Mutating a minibinder against a virion structural protein

The site on this virion structural protein posed a mixed chemical problem. It was made of β-strands and loops, with backbone groups that needed hydrogen-bond partners lying beside nonpolar leucine, valine and proline side chains and several polar ones. A binder had to cover the nonpolar surface without leaving buried polar groups unpaired.

The target sequence, possibly one domain of the protein, was: MANTFKVVTKAGVTSADDIYTVAGSTTTVVLGVMVGNTTTGQITATVTLSSDTSNRAGANNEANQDVELVTNAPIPVGGTLELLSGNKVVMETTDVLKLTASGAADIALSIMEIT

The starting design, a 77-residue minibinder, was: SRIDSATIVLSEDTAEIRFRLGGLDLTLRFPLSSLPDDNDDPDDAVLDQFRDVLRQASSVSEEEIEAALSAAKIRRI

Here is the predicted structure of the unmutated complex.
């Protein structure tokens, strides 16, 4: 078992994009998500956690569904939106973190992969 | 309420808005130069930006927004 700290970055996202997909036999803890506006105008950002994992322990478990962690959040010129400060999100194999931005946005994920 | 009161931190050239929405801690950072240059009250300009952010969060009512703005703490460093 290995714990590996990584940053995942993507620059200039202008539409829906898969930023990070969890590899096979991997659990990923997302420690932070930062979205920066690199344009000369206000943009909006939606961060989506996509998962269809269905096998959960417990009597009331449903299959996962795609959720928007934040929807159309405006980011002013020169601004940064920071998510998950103090909260942790756990992703499993094949889960995807997605960004949709109305103008060019940079994104950075701080993660720990557990294999 | 769906939103807790915010802390706004103003530095020489930067605004930082820390708030909780729907259980998530969020932070916006932006340069003060990005705000409208009408300058009647720079505190009001930052609050207007925060209002715009909250209006685009789809689950927050106008009453919740105005309560959060009224309770916001502005700190200068």
């Amino acid at each position: 078992m290995a714990n590996t700290f990584k940053v995942v970055t993507k620059a200039g996202v202008t539409s829906a994009d898969d930023i990070y997909t969890v590899a096979g036999s991997t659990t990923t803890v997302v420690l932070g998500v930062m979205v920066g506006n690199t344009t000369t105008g206000q943009i909006t950002a939606t961060v989506t956690l996509s998962s269809d994992t269905s096998n959960r322990a417990g009597a009331n478990n449903e299959a996962n569904q795609d959720v928007e962690l934040v929807t159309n959040a405006p980011i002013p010129v020169g601004g940064t939106l920071e998510l998950l400060s103090g909260n942790k999100v756990v992703m499993e194999t094949t889960d995807v973190l997605k960004l949709t931005a109305s103008g060019a946005a940079d994104i950075a994920l701080s993660i720990m992969e557990i294999t | 309420s769906r939103i807790d009161s915010a802390t706004i931190v103003l530095s020489e050239d930067t605004a930082e808005i820390r708030f909780r929405l729907g259980g998530l801690d969020l932070t916006l950072r932006f340069p003060l130069s990005s705000l409208p240059d009408d300058n009647d009250d720079p505190d009001d300009a930052v609050l207007d930006q925060f209002r715009d952010v909250l209006r685009q969060a789809s689950s927050v009512s106008e009453e919740e927004i105005e309560a959060a703005l009224s309770a916001a703490k502005i700190r200068r460093i």

All structures and binding outcomes here were computational estimates, and none was measured. In the starting model, the binder's third strand paired with the backbone of target Thr80 and Glu82, and its first helix lay over target Pro74 and Pro76. Each variant was made from the best design so far, called the template, and compared with it. All mutations were in the binder.

The first variant combined p.Leu24Ile, p.Thr27Gln and p.Arg29Tyr in the third strand. Binder Leu24 had rested on target Leu84, Thr27 had paired with the backbone of target Glu82, and Arg29 had paired with target Thr80 while forming a salt bridge to that glutamate. The result was a predicted loss, and the binder could not be placed reliably. Removing the salt bridge may have contributed, although the three mutations were not separated.

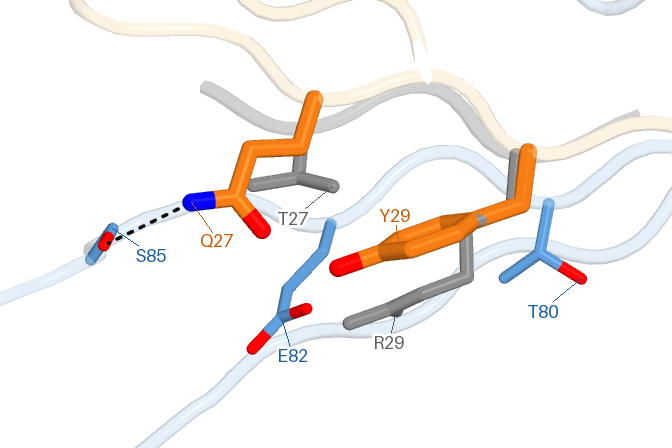
Mutations p.Thr27Gln and p.Arg29Tyr are shown by target Thr80, Glu82 and Ser85, with old side chains gray, new ones orange and target residues blue. The close-ups each come from a single predicted structure, whose polar contacts are dashed; the description keeps to bonds found in a majority of the models.

Next came p.Thr27Asn, p.Phe30Asn and p.Gln56Thr. Binder Thr27 had bonded to the backbone of target Glu82, while Phe30 in the same strand and Gln56 in the first helix had covered target Pro76 and Pro74, respectively. A loss was predicted, with no dependable bound arrangement. Aromatic rings sit well against proline, so a small polar asparagine was plausibly a poor substitute for phenylalanine.

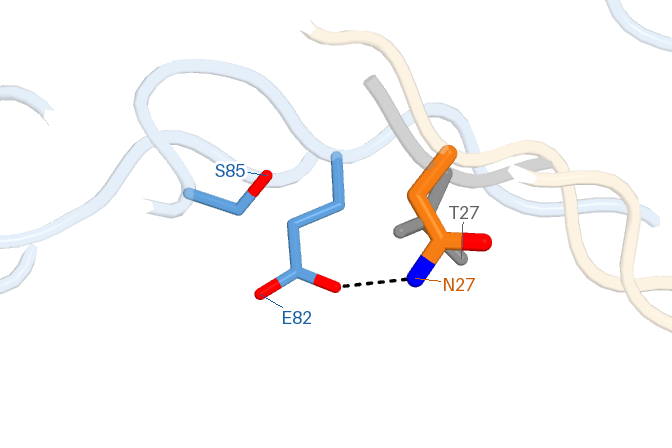
Mutation p.Thr27Asn appears beside target Glu82 and Ser85.

The third variant carried p.Leu28Thr, p.Asp52Phe and p.Gln56Phe. The binder's strand residue Leu28 had leaned on target Leu81, and in its helix Asp52 had grazed target Pro74 while Gln56 met it more fully. This was a predicted loss and left the binding mode uncertain. Threonine may have weakened the nonpolar contact between the strands, or the two rings may have crowded the helix face.

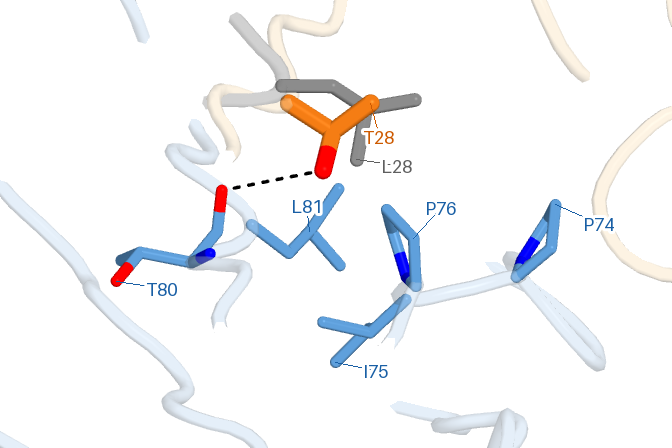
Mutation p.Leu28Thr is drawn with target Ile75, Pro76 and Leu81.

Another variant paired p.Ser33Ala with p.Gln49Glu. Binder Ser33, in a loop, had made no lasting contact, whereas Gln49, in the first helix, had lain against target Pro76. The pair gave a predicted loss and no trustworthy model of the complex. The glutamate was the likelier cause, since a charge is costly to shield from water against a proline ring.

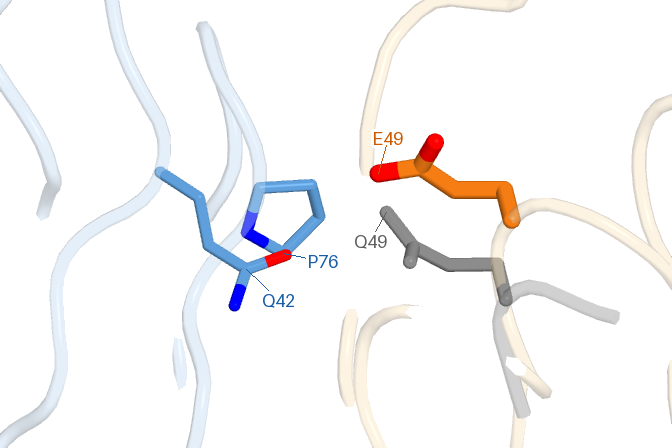
Mutation p.Gln49Glu is shown near target Gln42 and Pro76.

The fifth variant used p.Thr27Arg and p.Gln56Asn, replacing the backbone partner of target Glu82 and a side chain resting on target Pro74. Predicted binding was essentially unchanged, and the starting design remained the template. Binder Arg27 kept the strand pairing and lay along target Glu82 and Ser85. Binder Asn56 touched target Asn72 and Pro74 and hydrogen-bonded to the former's backbone. These polar contacts may only have repaid the cost of displacing water.

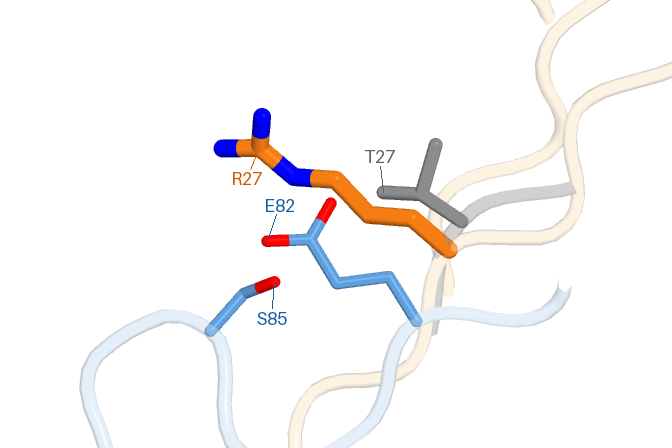
Mutation p.Thr27Arg appears with target Glu82 and Ser85.

The sixth combined p.Asp4Glu with p.Thr27Arg and p.Gln56Asn. Binder Asp4 had occupied a loop with no stable target contact, while Thr27 and Gln56 had met target Glu82 and Pro74. A gain was predicted, and all three mutations entered the template. Binder Arg27 now also hydrogen-bonded to target Ser85, Asn56 bonded to the backbone of target Asn72, and Leu28 reached target Ile75. Only Glu4 distinguished this binder from the previous variant, yet it made no steady contact, so the interface did not explain its effect.

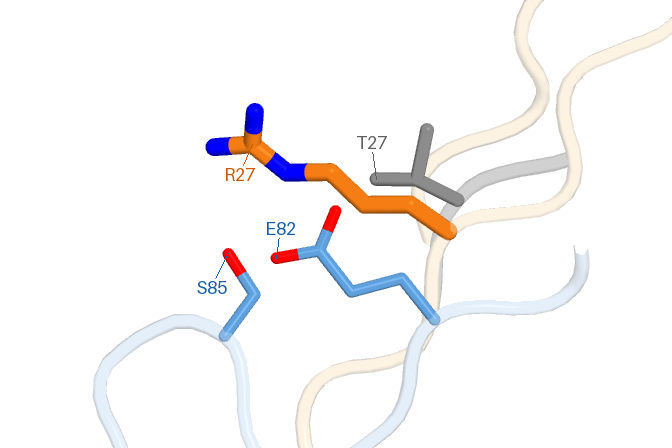
Target Glu82 and Ser85 are drawn beside p.Thr27Arg.

Mutations p.Arg20Ser, p.Asp52Phe and p.Val53Ala followed. Binder Arg20, in the second strand, had only brushed target Asn87. Binder Asp52 had lightly touched target Pro74, and Val53 had sat against it. The predicted loss was large, with no reliable placement on the target. Shortening the valine may have uncovered the proline in a way that the neighboring phenylalanine could not remedy, but no single cause was isolated.

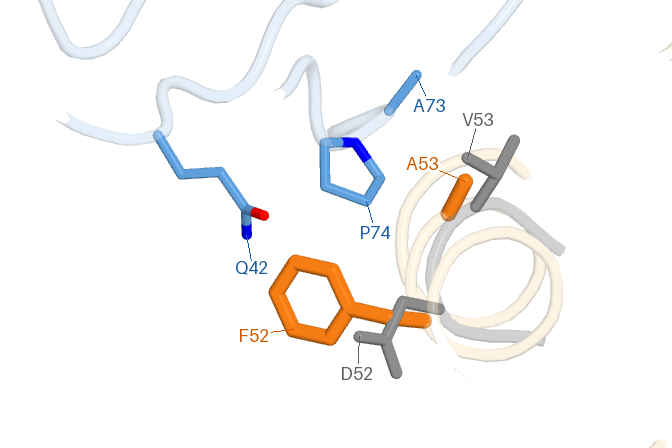
Mutations p.Val53Ala and p.Asp52Phe are overlaid on the earlier design's pose near target Gln42, Ala73 and Pro74.

The single mutation p.Ser34Ala altered a loop serine that had touched target Val77 and hydrogen-bonded to its backbone. It produced a predicted loss, and the bound geometry became uncertain. Alanine has no hydroxyl, which suggested that this particular template relied on the hydrogen bond to steady the loop.

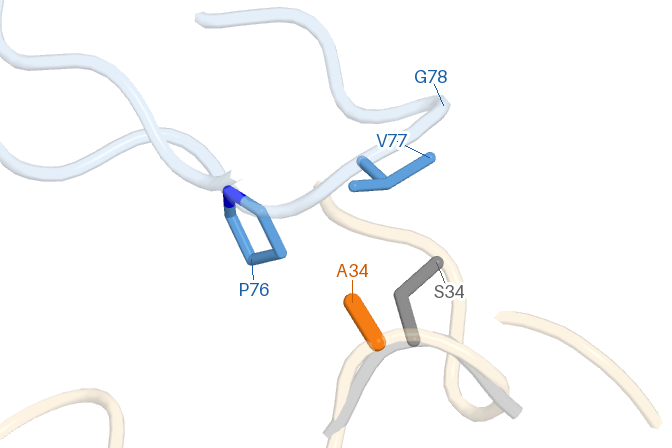
Mutation p.Ser34Ala is superimposed on the earlier design's pose beside target Pro76, Val77 and Gly78.

In p.Ala57Met, the residue replaced was a first-helix alanine that had scarcely reached target Thr71. The outcome was a predicted gain, and the mutation was carried forward. Binder Met57 settled against target Val70 and Ala73. Elsewhere, binder Leu24, Leu26 and Leu28 picked up contacts with target Asn87, Val70 and Pro76, respectively, while Asn56 lost its packing against target Asn72. The long, flexible side chain probably covered nonpolar surface beyond alanine's reach.

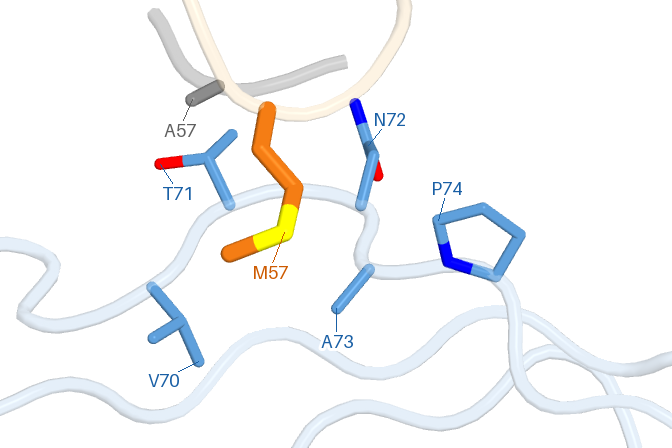
Mutation p.Ala57Met is shown with target Val70, Thr71 and Ala73.

The tenth variant, p.Gln49Asp, changed only the glutamine lying on target Pro76. A large loss was predicted, and no convincing complex emerged. Together with the earlier glutamate, this suggested that negative charge was poorly tolerated beside the proline. The shorter aspartate also offered less carbon surface for contact.

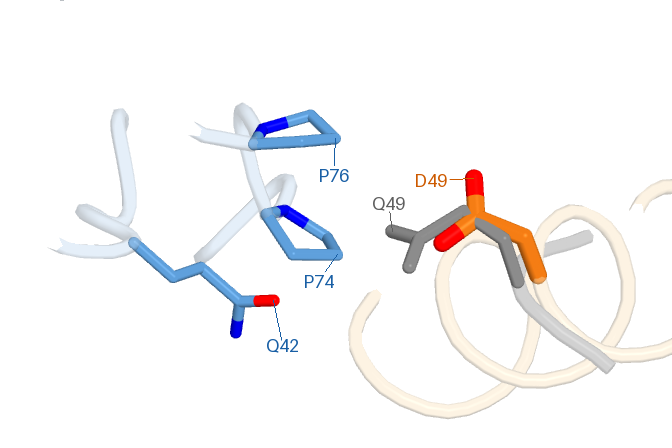
Mutation p.Gln49Asp appears near target Gln42, Pro74 and Pro76.

Mutations p.Leu26Ile and p.Gln49Phe were then made together. Binder Leu26, in the third strand, had contacted target Val70 and Leu83, and Gln49 had contacted target Pro76. They brought a predicted gain and both were kept. Binder Ile26 retained the leucine's partners, while Phe49 spanned target Pro74 and Pro76. The gain came even though binder Asp25 lost its backbone pairing with target Leu84 and its contact with target Ser85, and Arg27 lost its hydrogen bond to that serine. An aromatic ring across both prolines was an attractive explanation, though the isoleucine may have shared the credit.

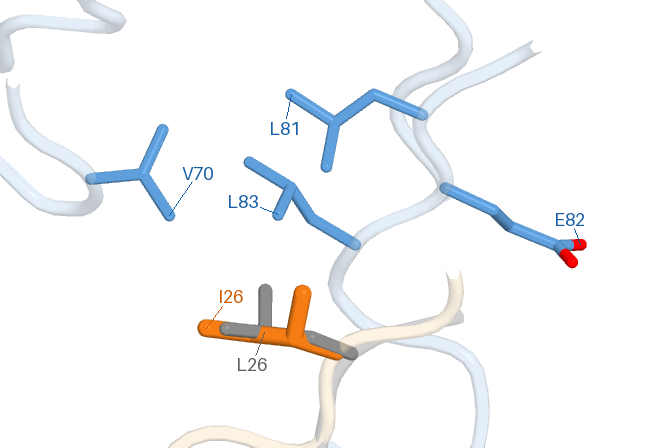
Mutation p.Leu26Ile is drawn among target Val70, Leu81 and Leu83.

The next variant held p.Leu28Ile alone, at a leucine that had touched target Ile75 and Leu81. The prediction was neutral, so the template stayed as it was. Binder Ile28 kept only the contact with target Leu81. Binder Arg27 stopped packing against target Glu82, and binder Glu16 came close to that like charge. Either nonpolar isomer appeared adequate here.

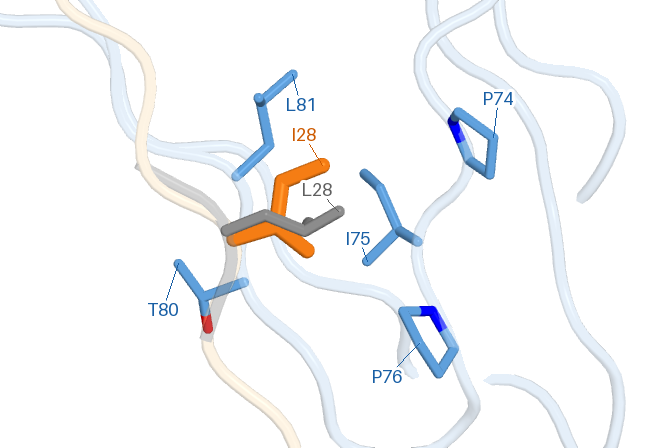
Mutation p.Leu28Ile is shown by target Ile75, Pro76 and Leu81.

The thirteenth variant combined p.Leu24Phe, p.Phe49Ala and p.Asp52Leu. Binder Leu24 had nestled against target Leu69 and Asn87, Phe49 had covered both target prolines, and Asp52 had skimmed target Pro74. There was a large predicted loss, without a well-defined binding mode. Stripping the ring from the prolines was a likely contributor, although either of the other mutations could have added to the damage.

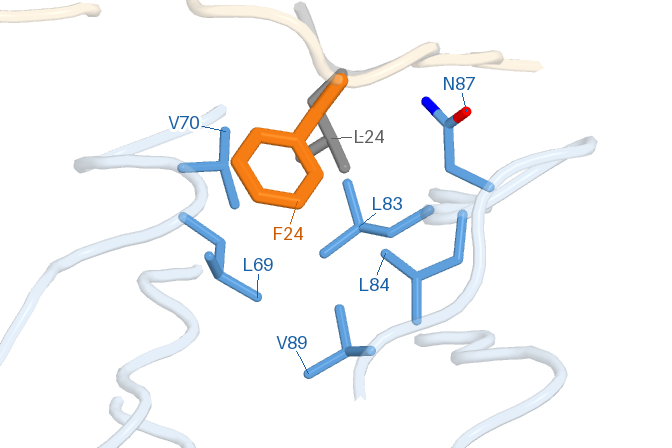
Mutation p.Leu24Phe appears with target Leu69, Leu84 and Asn87.

Two third-strand mutations, p.Arg27Met and p.Phe30Trp, came next. Binder Arg27 had paired with and lain against target Glu82, and Phe30 had rested on target Pro76. The variant suffered a large predicted loss and could not be positioned with confidence. Methionine removed a positive charge beside the glutamate, and tryptophan may have been too bulky for the phenylalanine's space. Either could have been responsible.

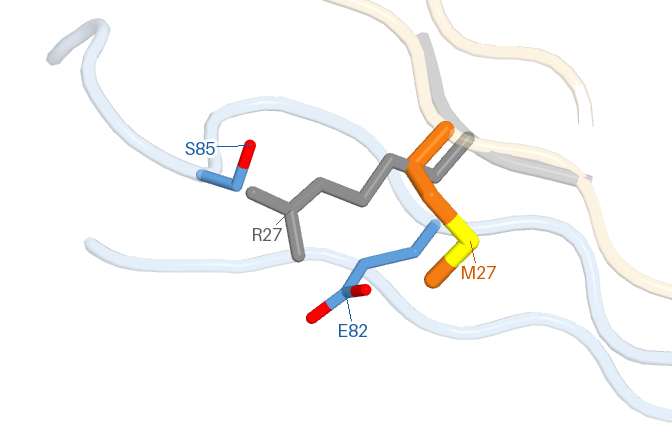
Mutation p.Arg27Met is laid onto the earlier design's pose next to target Glu82 and Ser85.

The fifteenth variant carried p.Asp25Asn, p.Leu28Ile and p.Asp52Glu. Binder Asp25 had hydrogen-bonded through its backbone to target Asn87, Leu28 had met target Ile75 and Leu81, and Asp52 had made marginal contact with target Pro74. A predicted gain made this the template. Binder Asn25 kept its bond, touched target Ser85 and hydrogen-bonded to that serine's backbone. Binder Ile28 lay on target Leu81, while Glu52 rested on target Pro74 and hydrogen-bonded to target Gln42. Binder Glu16 again approached target Glu82, and Arg27 and Met57 lost packing against target Glu82 and Pro74, respectively. Since the isoleucine alone had been neutral, the benefit probably came from asparagine's hydrogen-bond donor, glutamate's longer reach, or both.

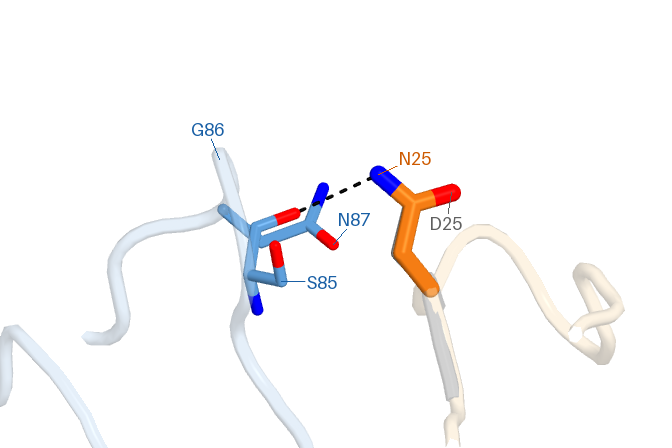
Mutation p.Asp25Asn is drawn beside target Ser85, Gly86 and Asn87.

Mutations p.Ala6Pro, p.Ala67Glu and p.Arg76His fell in a loop, the second helix and the fourth strand, where none of the old residues had consistently touched the target. No appreciable change was predicted, and they were not retained. The new residues also stayed off the interface, which probably explained the result. Binder Glu16 moved away from target Glu82 without evident benefit.

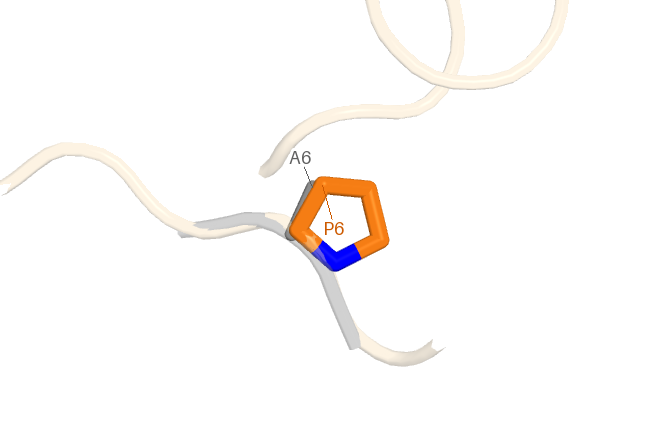
Mutation p.Ala6Pro is shown with no target residue near enough to draw.

The seventeenth variant joined p.Ser34Ala, p.Val60Asp and p.Leu69Val. Binder Ser34 had touched target Val77 and bonded to its backbone, whereas binder Val60 and Leu69 had lacked steady target partners. Predicted binding stayed about level, and the template was unchanged. Binder Ala34 sat against target Pro76 and Val77, Asn25 gained backbone pairing with target Leu84, and Met57 regained target Pro74. The same alanine had earlier caused a loss, so the remodelled interface may have depended less on the serine's hydrogen bond, although compensation by the accompanying mutations was not excluded.

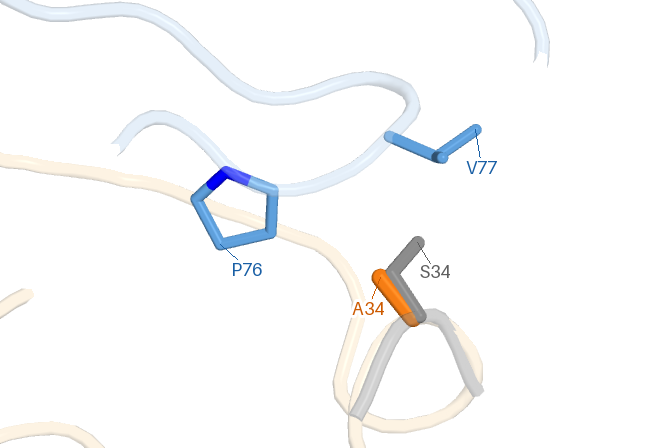
Mutation p.Ser34Ala appears next to target Pro76 and Val77.

The best design overall was the fifteenth variant, with a large predicted gain over the start and a confidently modelled interface. It carried p.Asp4Glu, p.Asp25Asn, p.Leu26Ile, p.Thr27Arg, p.Leu28Ile, p.Gln49Phe, p.Asp52Glu, p.Gln56Asn and p.Ala57Met.

Its sequence was: SRIESATIVLSEDTAEIRFRLGGLNIRIRFPLSSLPDDNDDPDDAVLDFFREVLRNMSSVSEEEIEAALSAAKIRRI

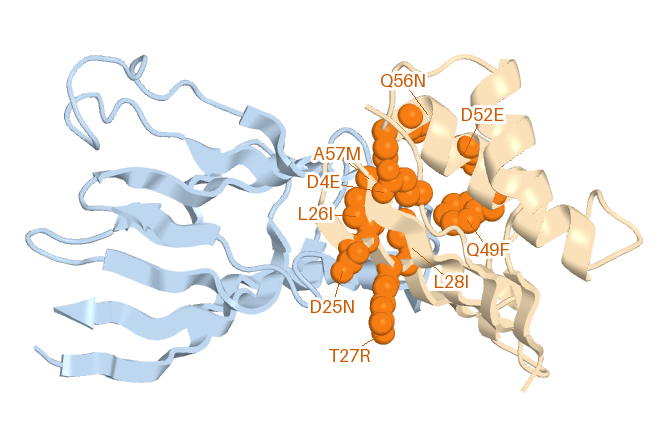
The whole final complex is shown with the target pale blue, the binder pale orange and side chains that differ from the start as orange spheres.

The predictions favored a binder that paired a strand with the target and covered the adjacent nonpolar surface with a helix. In the strand, binder positions 27 and 29 supplied backbone bonds to target Glu82 and Thr80, with arginine suiting both beside the acidic side chain. Aliphatic residues at binder 24, 26 and 28 met target Leu69, Val70 and Leu81. Target Pro74 and Pro76 were best covered by phenylalanines at binder 30 and 49 and valine at 53, while methionine at 57 reached target Val70 and Ala73. Around this core, the favored design used binder Asn25, Ser34 and Asn56 to hydrogen-bond to target backbone, and Glu52 to reach target Gln42, though the serine was dispensable in one setting.

The predictions argued most clearly against an acidic residue at binder 49. Less certainly, because the mutations came in groups, they disfavored small or polar replacements at binder 28, 30 and 53, alanine at 49, removal of the arginine at 27 or 29, bulkier aromatics at 24 or 30, and large nonpolar side chains at 52.